An arginine on one of the target's strands, with a glutamate next in sequence and helices close by, was the landmark of this binding site. The target was a DNA-binding MarR family transcriptional regulator from Mesorhizobium, and the binder was a 122-residue nanobody. Every structure and every effect on binding described here came from computation, and none from experiment.

Target sequence: MQLEDIPDATIRRMIDYTAASTSLLRIGRHDFRIPFIVVDEWARKGHCVLSTNRLARDFKSTRRTMCAAIRRLLEAGVIREIDRTSDGRPIFEPCLEIGDEWRAAKEARVNAH

Starting nanobody: QVQLQESGGGLVQAGGSLRLSCAVSGSLSDAVNTDWYRQAPGKQRELVASLGRRGRTIYADSVKGRFTITRDNAKNTVYLQMNSLKPEDTAVYYCHANFPGNDGDRFGSAYWGQGTQVTVSS

In silico complex, binder last:
Amino acid sequence: MQLEDIPDATIRRMIDYTAASTSLLRIGRHDFRIPFIVVDEWARKGHCVLSTNRLARDFKSTRRTMCAAIRRLLEAGVIREIDRTSDGRPIFEPCLEIGDEWRAAKEARVNAH
Amino acid sequence: QVQLQESGGGLVQAGGSLRLSCAVSGSLSDAVNTDWYRQAPGKQRELVASLGRRGRTIYADSVKGRFTITRDNAKNTVYLQMNSLKPEDTAVYYCHANFPGNDGDRFGSAYWGQGTQVTVSS
């Protein structure tokens, strides 16, 4: 599925999710980019399987550092594991609700921090 | 290995209340998050409520103000209090939790309960 095939409402949720992710994380560079990868793949396939080897190569980092970044995202409630592939790799989805809450708070003009 | 077991589902009239329980066989205090999902016939599974280790709660817009997720670490149980129930809330409700991975697991582990049916009659 190409980007232009994604419904506008879904694109809006992806934007809000990405913005909320930056607000929730005390971000190292790698933590920030991974949520975008997850939501983009989810929007195209309905889920995301991350390759820590590929992430390490693309971010010029180590597999161990990528695993730690993913663990931090899980603990921060930015992504969640929903299933595993038949060969045991975890399947993720973005916690889109954090973006919905971020948007609602912004529109309610709750005293921003 | 952790097991989750839901209870408390059933048939209830619109406007009524139910409290779902999710018993966790491991130490619930180790969970990164605990969540309730639901799936109505012919629909995709959706997140209803999420509760993080540090107490952060997130609710689907359709249930906000009516449902409350809580947990009791001493009893290893997660609850979903459902008030002002509507026929649209009819679904199978699933408990879900992520536990942090250790050296034998690359990240974390996801666990699901078997589901409990909630039916709200009009």

Residues are numbered sequentially along each chain, without an antibody numbering scheme. At the outset, the binder's CDR3 followed a target strand, with H96 and N98 hydrogen bonding to the backbone of target E81, while its F107 nestled among target T52, C67, I70, P90 and F92. CDR1 met the helix bearing target L74 and E75, and CDR2 met the one bearing target E97 and E101. This design served as the first running best.

The first variant combined Y to K at position 59 with G to N at position 101, and its predicted binding against the running best was a tie. In CDR2, K59 made a backbone hydrogen bond to target E101, which the tyrosine had only grazed. In CDR3, the glycine's faint contact with target R71 disappeared. Neither substitution was kept.

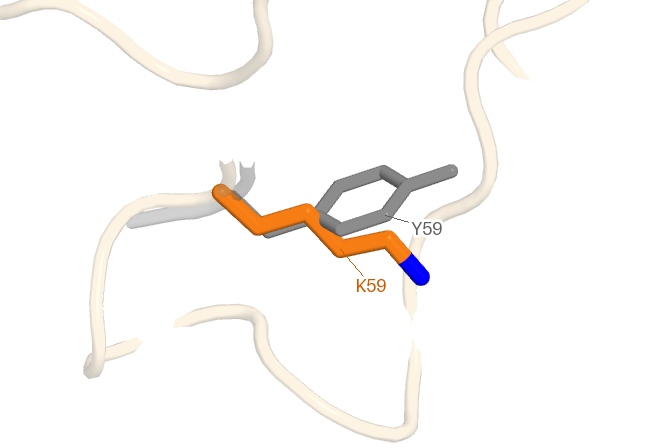
Y to K at position 59, with no target residue near enough to draw; in the close-ups, old side chains are gray, new ones orange and target residues blue. Here and below, any dashes link polar atoms that lie close in one sampled model; the text counts only contacts that most of the models share.

Relative to the running best, D to L at position 35 greatly weakened the predicted association. This CDR1 aspartate had only brushed target R80, yet with leucine the binder could not be placed reliably on the target. So light a contact did not explain the loss, although an acid near that arginine may have been useful. The aspartate stayed.

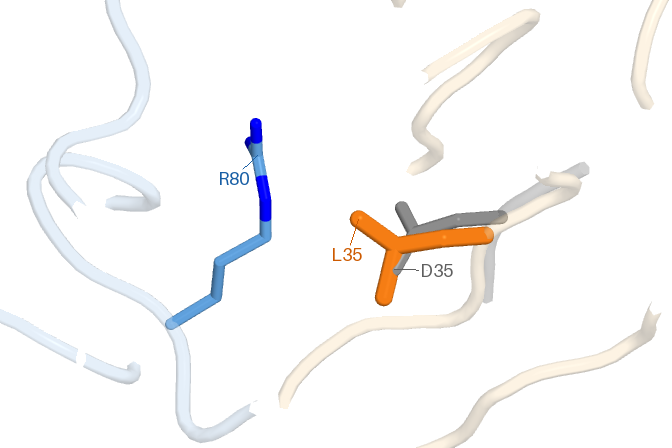
D to L at position 35, shown with target R80.

With P to L at position 100, the binder was predicted to grip the target better. The CDR3 proline had made no lasting contact, whereas leucine lay against target R71 and E75. Both of these charged side chains have nonpolar stems, which probably offered the leucine a surface to rest on. Binder D105 also gained a hydrogen bond to target T52, and this variant became the running best.

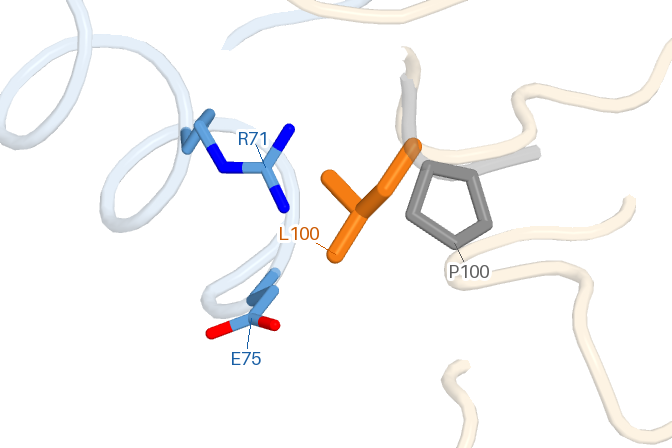
P to L at position 100, shown with target R71 and E75.

The variant with L to T at position 100 was modelled to bind less tightly than the running best. Threonine, shorter and more polar, lost target R71 and scarcely reached E75, while binder R56 lost its packing against target L24. The position seemed to need a side chain long enough to reach the helix, and leucine was retained.

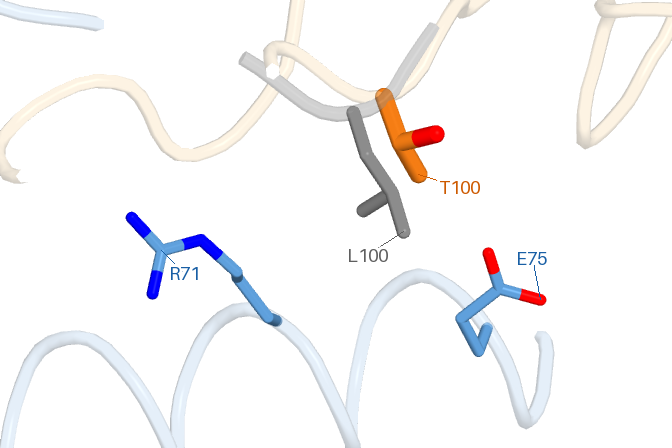
L to T at position 100, shown with target R71 and E75.

Introducing N to D at position 33 gave much looser predicted binding. The CDR1 asparagine had only skimmed target R80, and the aspartate formed a salt bridge with it, so the contacts did not account for the result. One possibility was that stripping water from another acid, close to the binder's own D35, cost more than the ion pair returned. The substitution was dropped.

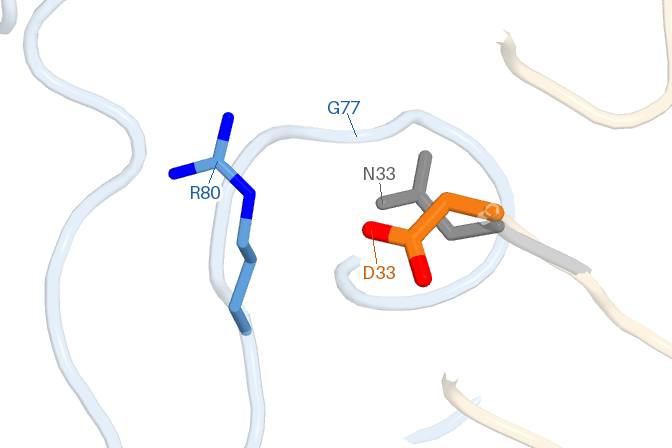
N to D at position 33, shown with target G77 and R80.

For N to Y at position 98, the predicted advantage went to the running best. The CDR3 asparagine had packed against target E81 and hydrogen bonded to its backbone. Tyrosine gave up both contacts and leaned on target L74, while the hydrogen bonds from binder G101 to target R71 and binder D105 to target T52 also went. The new packing apparently did not cover these losses.

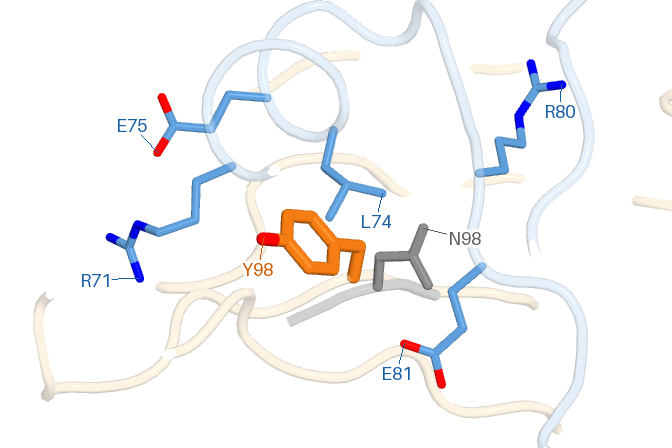
N to Y at position 98, shown with target R71, L74, E75, R80 and E81.

Compared with the running best, V to I at position 32 weakened the modelled association. In CDR1, valine rested on target E75, and isoleucine extended that contact to L74. The contacts offered no reason for the decline, but they showed that touching more of the target need not improve a design. Valine remained.

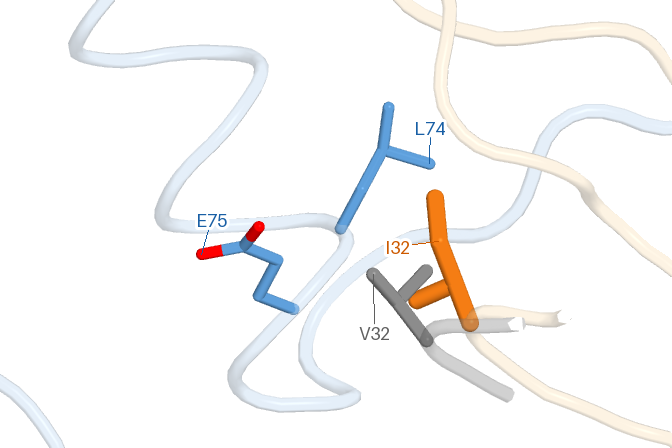
V to I at position 32, shown with target L74 and E75.

With N to G at position 98, the binder's predicted grip was worse. Having no side chain, glycine lost the hydrogen bond and packing at target E81 and put nothing in their place. Binder A110 also came away from target I82, suggesting that CDR3 sat less securely along the strand. Asparagine was retained.

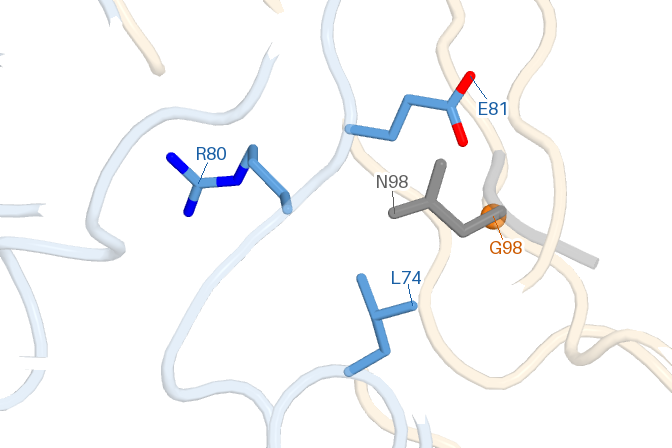
N to G at position 98, shown with target L74, R80 and E81.

The variant carrying N to H at position 33 and G to A at position 101 was predicted to bind about as tightly as the running best. Histidine packed against target R80 more fully than asparagine had, and alanine preserved the glycine's backbone hydrogen bond to target R71. Binder R106 gained a backbone bond to R71 as well, but binder D105 lost its bond to target T52. Gains and losses may have cancelled, and the running best stood.

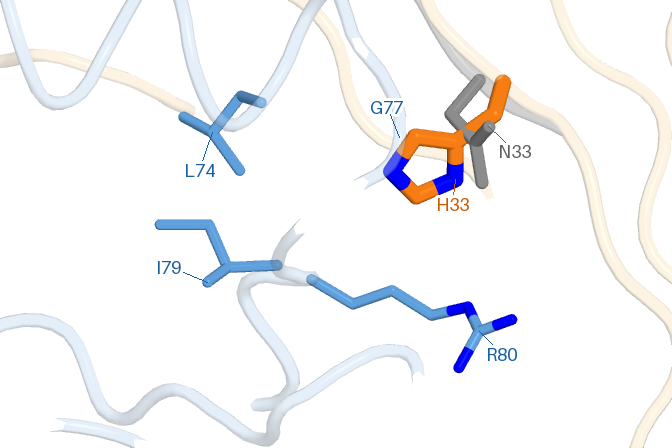
N to H at position 33, shown with target L74, G77, I79 and R80.

Introducing V to I at position 32 together with F to R at position 107 loosened the predicted binding. Isoleucine again reached target L74 and E75. The phenylalanine had sat among target T52, C67, I70 and P90, a largely nonpolar patch suited to an aromatic ring, but arginine found no stable partner, and binder G108 lost its backbone bond to target R84. Since the isoleucine had been unfavorable alone, the arginine's share of the decline was uncertain. Neither was adopted.

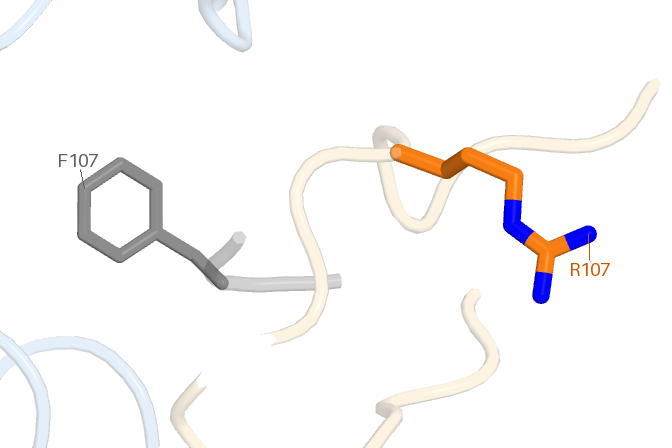
F to R at position 107, with the old binder laid onto the new pose and no target residue near enough to draw.

When R to F at position 56 and Y to H at position 59 were set against the running best, the computed advantage lay with the running best. The long CDR2 arginine had reached target L24, whereas phenylalanine merely grazed target E101. Histidine lacked the backbone hydrogen bond that Y59 made to E101 in the running best. A new salt bridge between binder D35 and target R80 evidently did not compensate, and the two substitutions could not be judged separately.

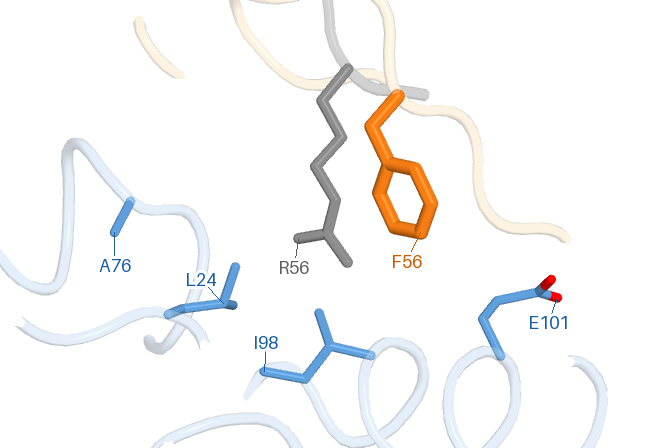
R to F at position 56, shown with target L24, A76, I98 and E101.

Relative to the running best, N to D at position 98 sharply weakened the predicted association, and no dependable pose emerged. Aspartate has nearly the shape of asparagine, but it cannot donate the amide's hydrogen bond. It would also have put a negative charge beside target E81, a plausible reason why it fared worse than tyrosine or glycine. It was discarded.

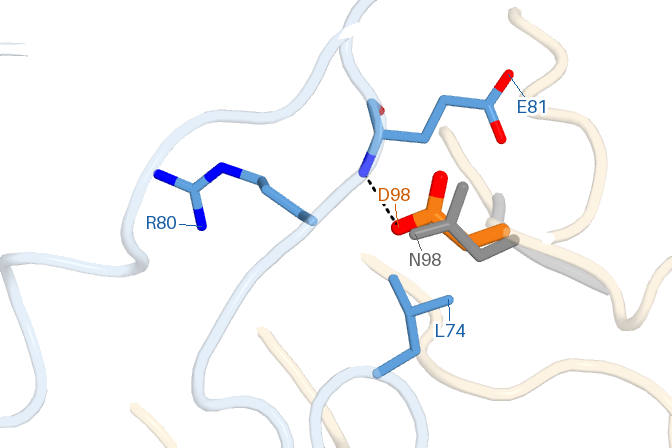
N to D at position 98, shown with target L74, R80 and E81.

With N to W at position 98, the binder was expected to grip the target about the same. Tryptophan abandoned target E81 but spread across L74 and E75, and binder N33 gained a hydrogen bond to the backbone of target L74 as several other bonds shifted. The larger ring seemed to repay the lost E81 bond where tyrosine had not. With no net gain, asparagine stayed.

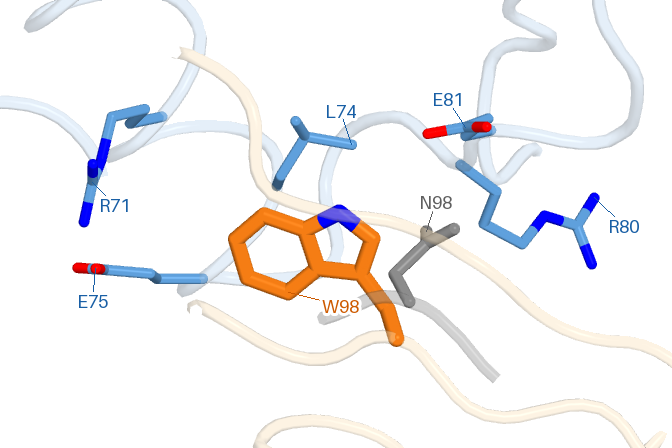
N to W at position 98, shown with target R71, L74, E75, R80 and E81.

The variant combining N to I at position 33 with G to Y at position 52 was modelled to bind more tightly than the running best. Isoleucine lightly touched target C95 and E97 in addition to R80. In CDR2, where glycine had made no lasting contact, tyrosine packed against target G77 and E97 and hydrogen bonded to the latter. A target glycine leaves room for a ring to approach, which may have suited the tyrosine. Target R80 also changed partners, leaving binder Y37 and L47 for a salt bridge with D35 and a hydrogen bond with S50. Neither substitution could be credited alone, and both entered the new running best.

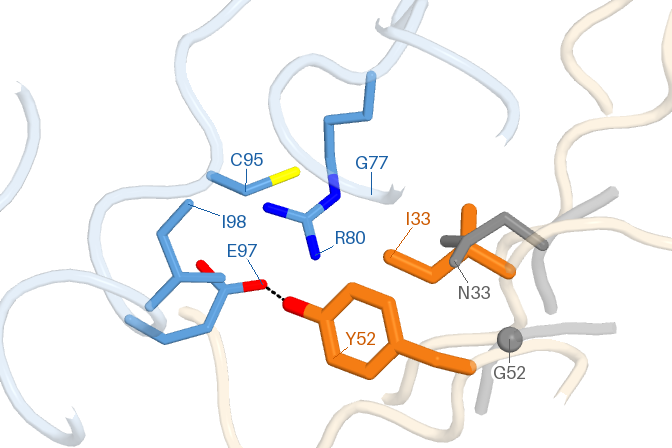
G to Y at position 52 and N to I at position 33, shown with target G77, R80, C95, E97 and I98.

Introducing R to Y at position 53 made the predicted binding far looser. The CDR2 arginine had formed a salt bridge with target E75, and with tyrosine the model found no convincing pose. A neutral ring could not supply that charge pairing, which may have helped to position the loop. Arginine was kept.

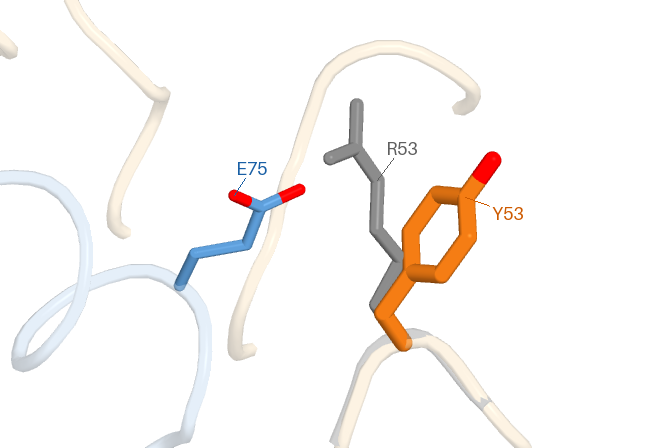
R to Y at position 53, with the variant laid onto the earlier design's pose, shown with target E75.

For I to A at position 58, the predicted advantage went to the variant. Isoleucine had packed against target E97, I98 and E101, and alanine kept only the two glutamates. However, binder R56 now packed against target L24 and hydrogen bonded to the backbone of A76, while binder I33 settled onto target R80. The smaller side chain probably let its neighbors seat more closely. This variant became the running best.

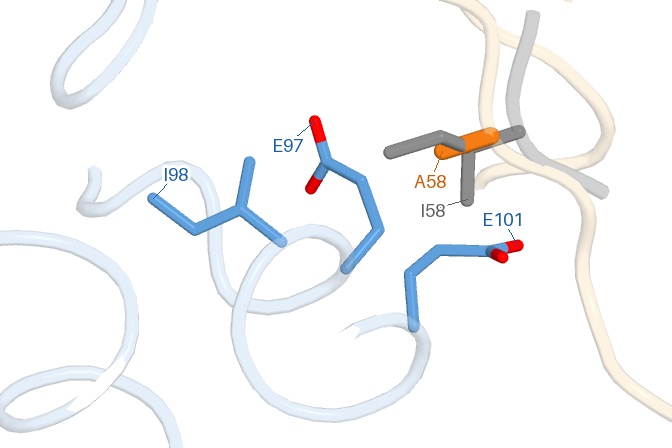
I to A at position 58, shown with target E97, I98 and E101.

Against the running best, A to K at position 58 with R to I at position 106 greatly weakened the computed association. Locally, both looked attractive. Lysine added a salt bridge to target E101, and isoleucine replaced a charge near the like-charged target R63 with packing against C67, I70 and R71. Yet binder I33 lost target G77 and R80, and binder L47 lost target E97. Renewed bulk at position 58 might have lifted that face away, but neither substitution was tested alone, and both were dropped.

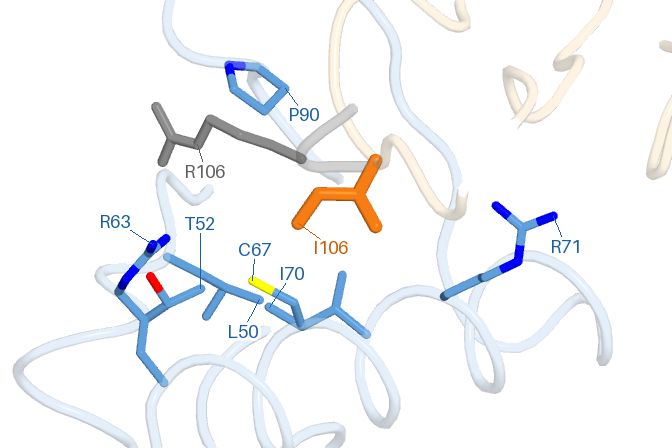
R to I at position 106, shown with target L50, T52, R63, C67, I70, R71 and P90.

With R to I at position 56 and L to Q at position 100, the predicted grip was far worse, and the complex had no trustworthy pose. The arginine had engaged target L24 and the backbone of A76, while the leucine had covered target R71, L74 and E75. Isoleucine could not offer that hydrogen bond, and glutamine was a more polar partner for the helix. Either change could have been responsible, and neither was kept.

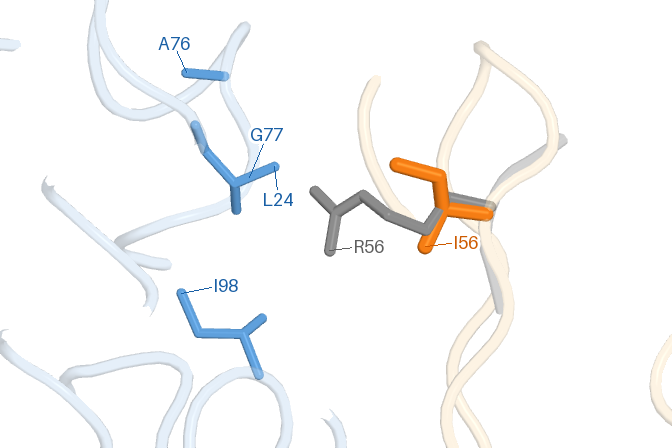
R to I at position 56, with the variant laid onto the earlier design's pose, shown with target L24, A76, G77 and I98.

The variant with Y to F at position 52 and S to N at position 109 was predicted to bind less tightly than the running best. Phenylalanine still packed against target G77 and E97 and added I98, but it lacked the hydroxyl to hydrogen bond with E97. Asparagine, like serine, only skirted target E81 and R84. The missing hydroxyl was the likelier cause, although the pair did not isolate it, and the running best was unchanged.

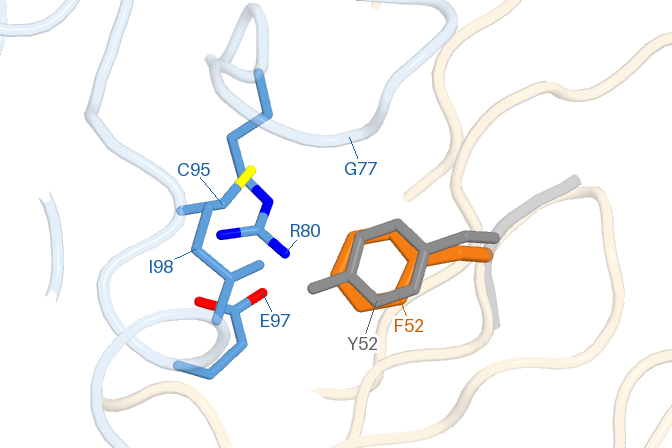
Y to F at position 52, shown with target G77, R80, C95, E97 and I98.

The best design overall thus carried four substitutions: N to I at position 33, G to Y at position 52, I to A at position 58 and P to L at position 100. Its predicted binding was far better than that of the starting nanobody, and its interface was modelled with confidence.

Final nanobody: QVQLQESGGGLVQAGGSLRLSCAVSGSLSDAVITDWYRQAPGKQRELVASLYRRGRTAYADSVKGRFTITRDNAKNTVYLQMNSLKPEDTAVYYCHANFLGNDGDRFGSAYWGQGTQVTVSS

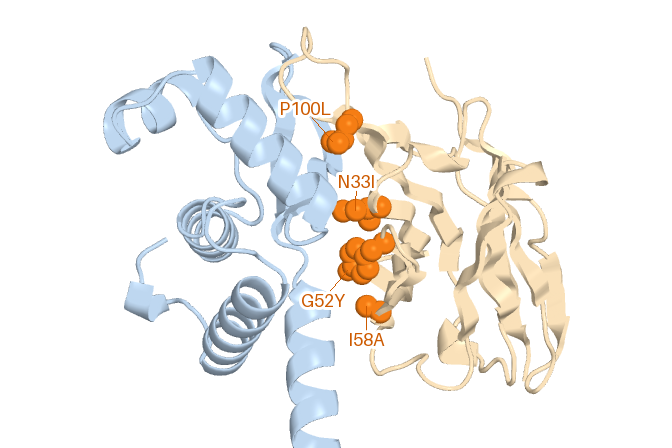
The whole final complex, with the target pale blue, the binder pale orange and the side chains that differ from the start as orange spheres.

For this target, the predictions favored a binder that followed the strand from target E81 to R84 with hydrogen bonds from H96, N98, G108 and W112, and that filled the neighboring nonpolar patch with the ring of F107. Over the helix bearing target R71, L74 and E75, they favored leucine at binder position 100, valine at 32 and a positive charge at 53. Target R80 was met by binder D35, S50 and a nonpolar I33. In CDR2, the favored arrangement was a tyrosine at 52 bonded to target E97, a long arginine at 56 reaching target L24 and A76, and a small side chain at 58.

The predictions disfavored acids at binder positions 33 and 98, leucine in place of D35, tyrosine in place of R53 and a short polar residue at 100. At position 98, only tryptophan matched asparagine among the residues tried. An added salt bridge or a wider contact was no assurance of better predicted binding, and the favored designs were those in which the surrounding residues also fitted well.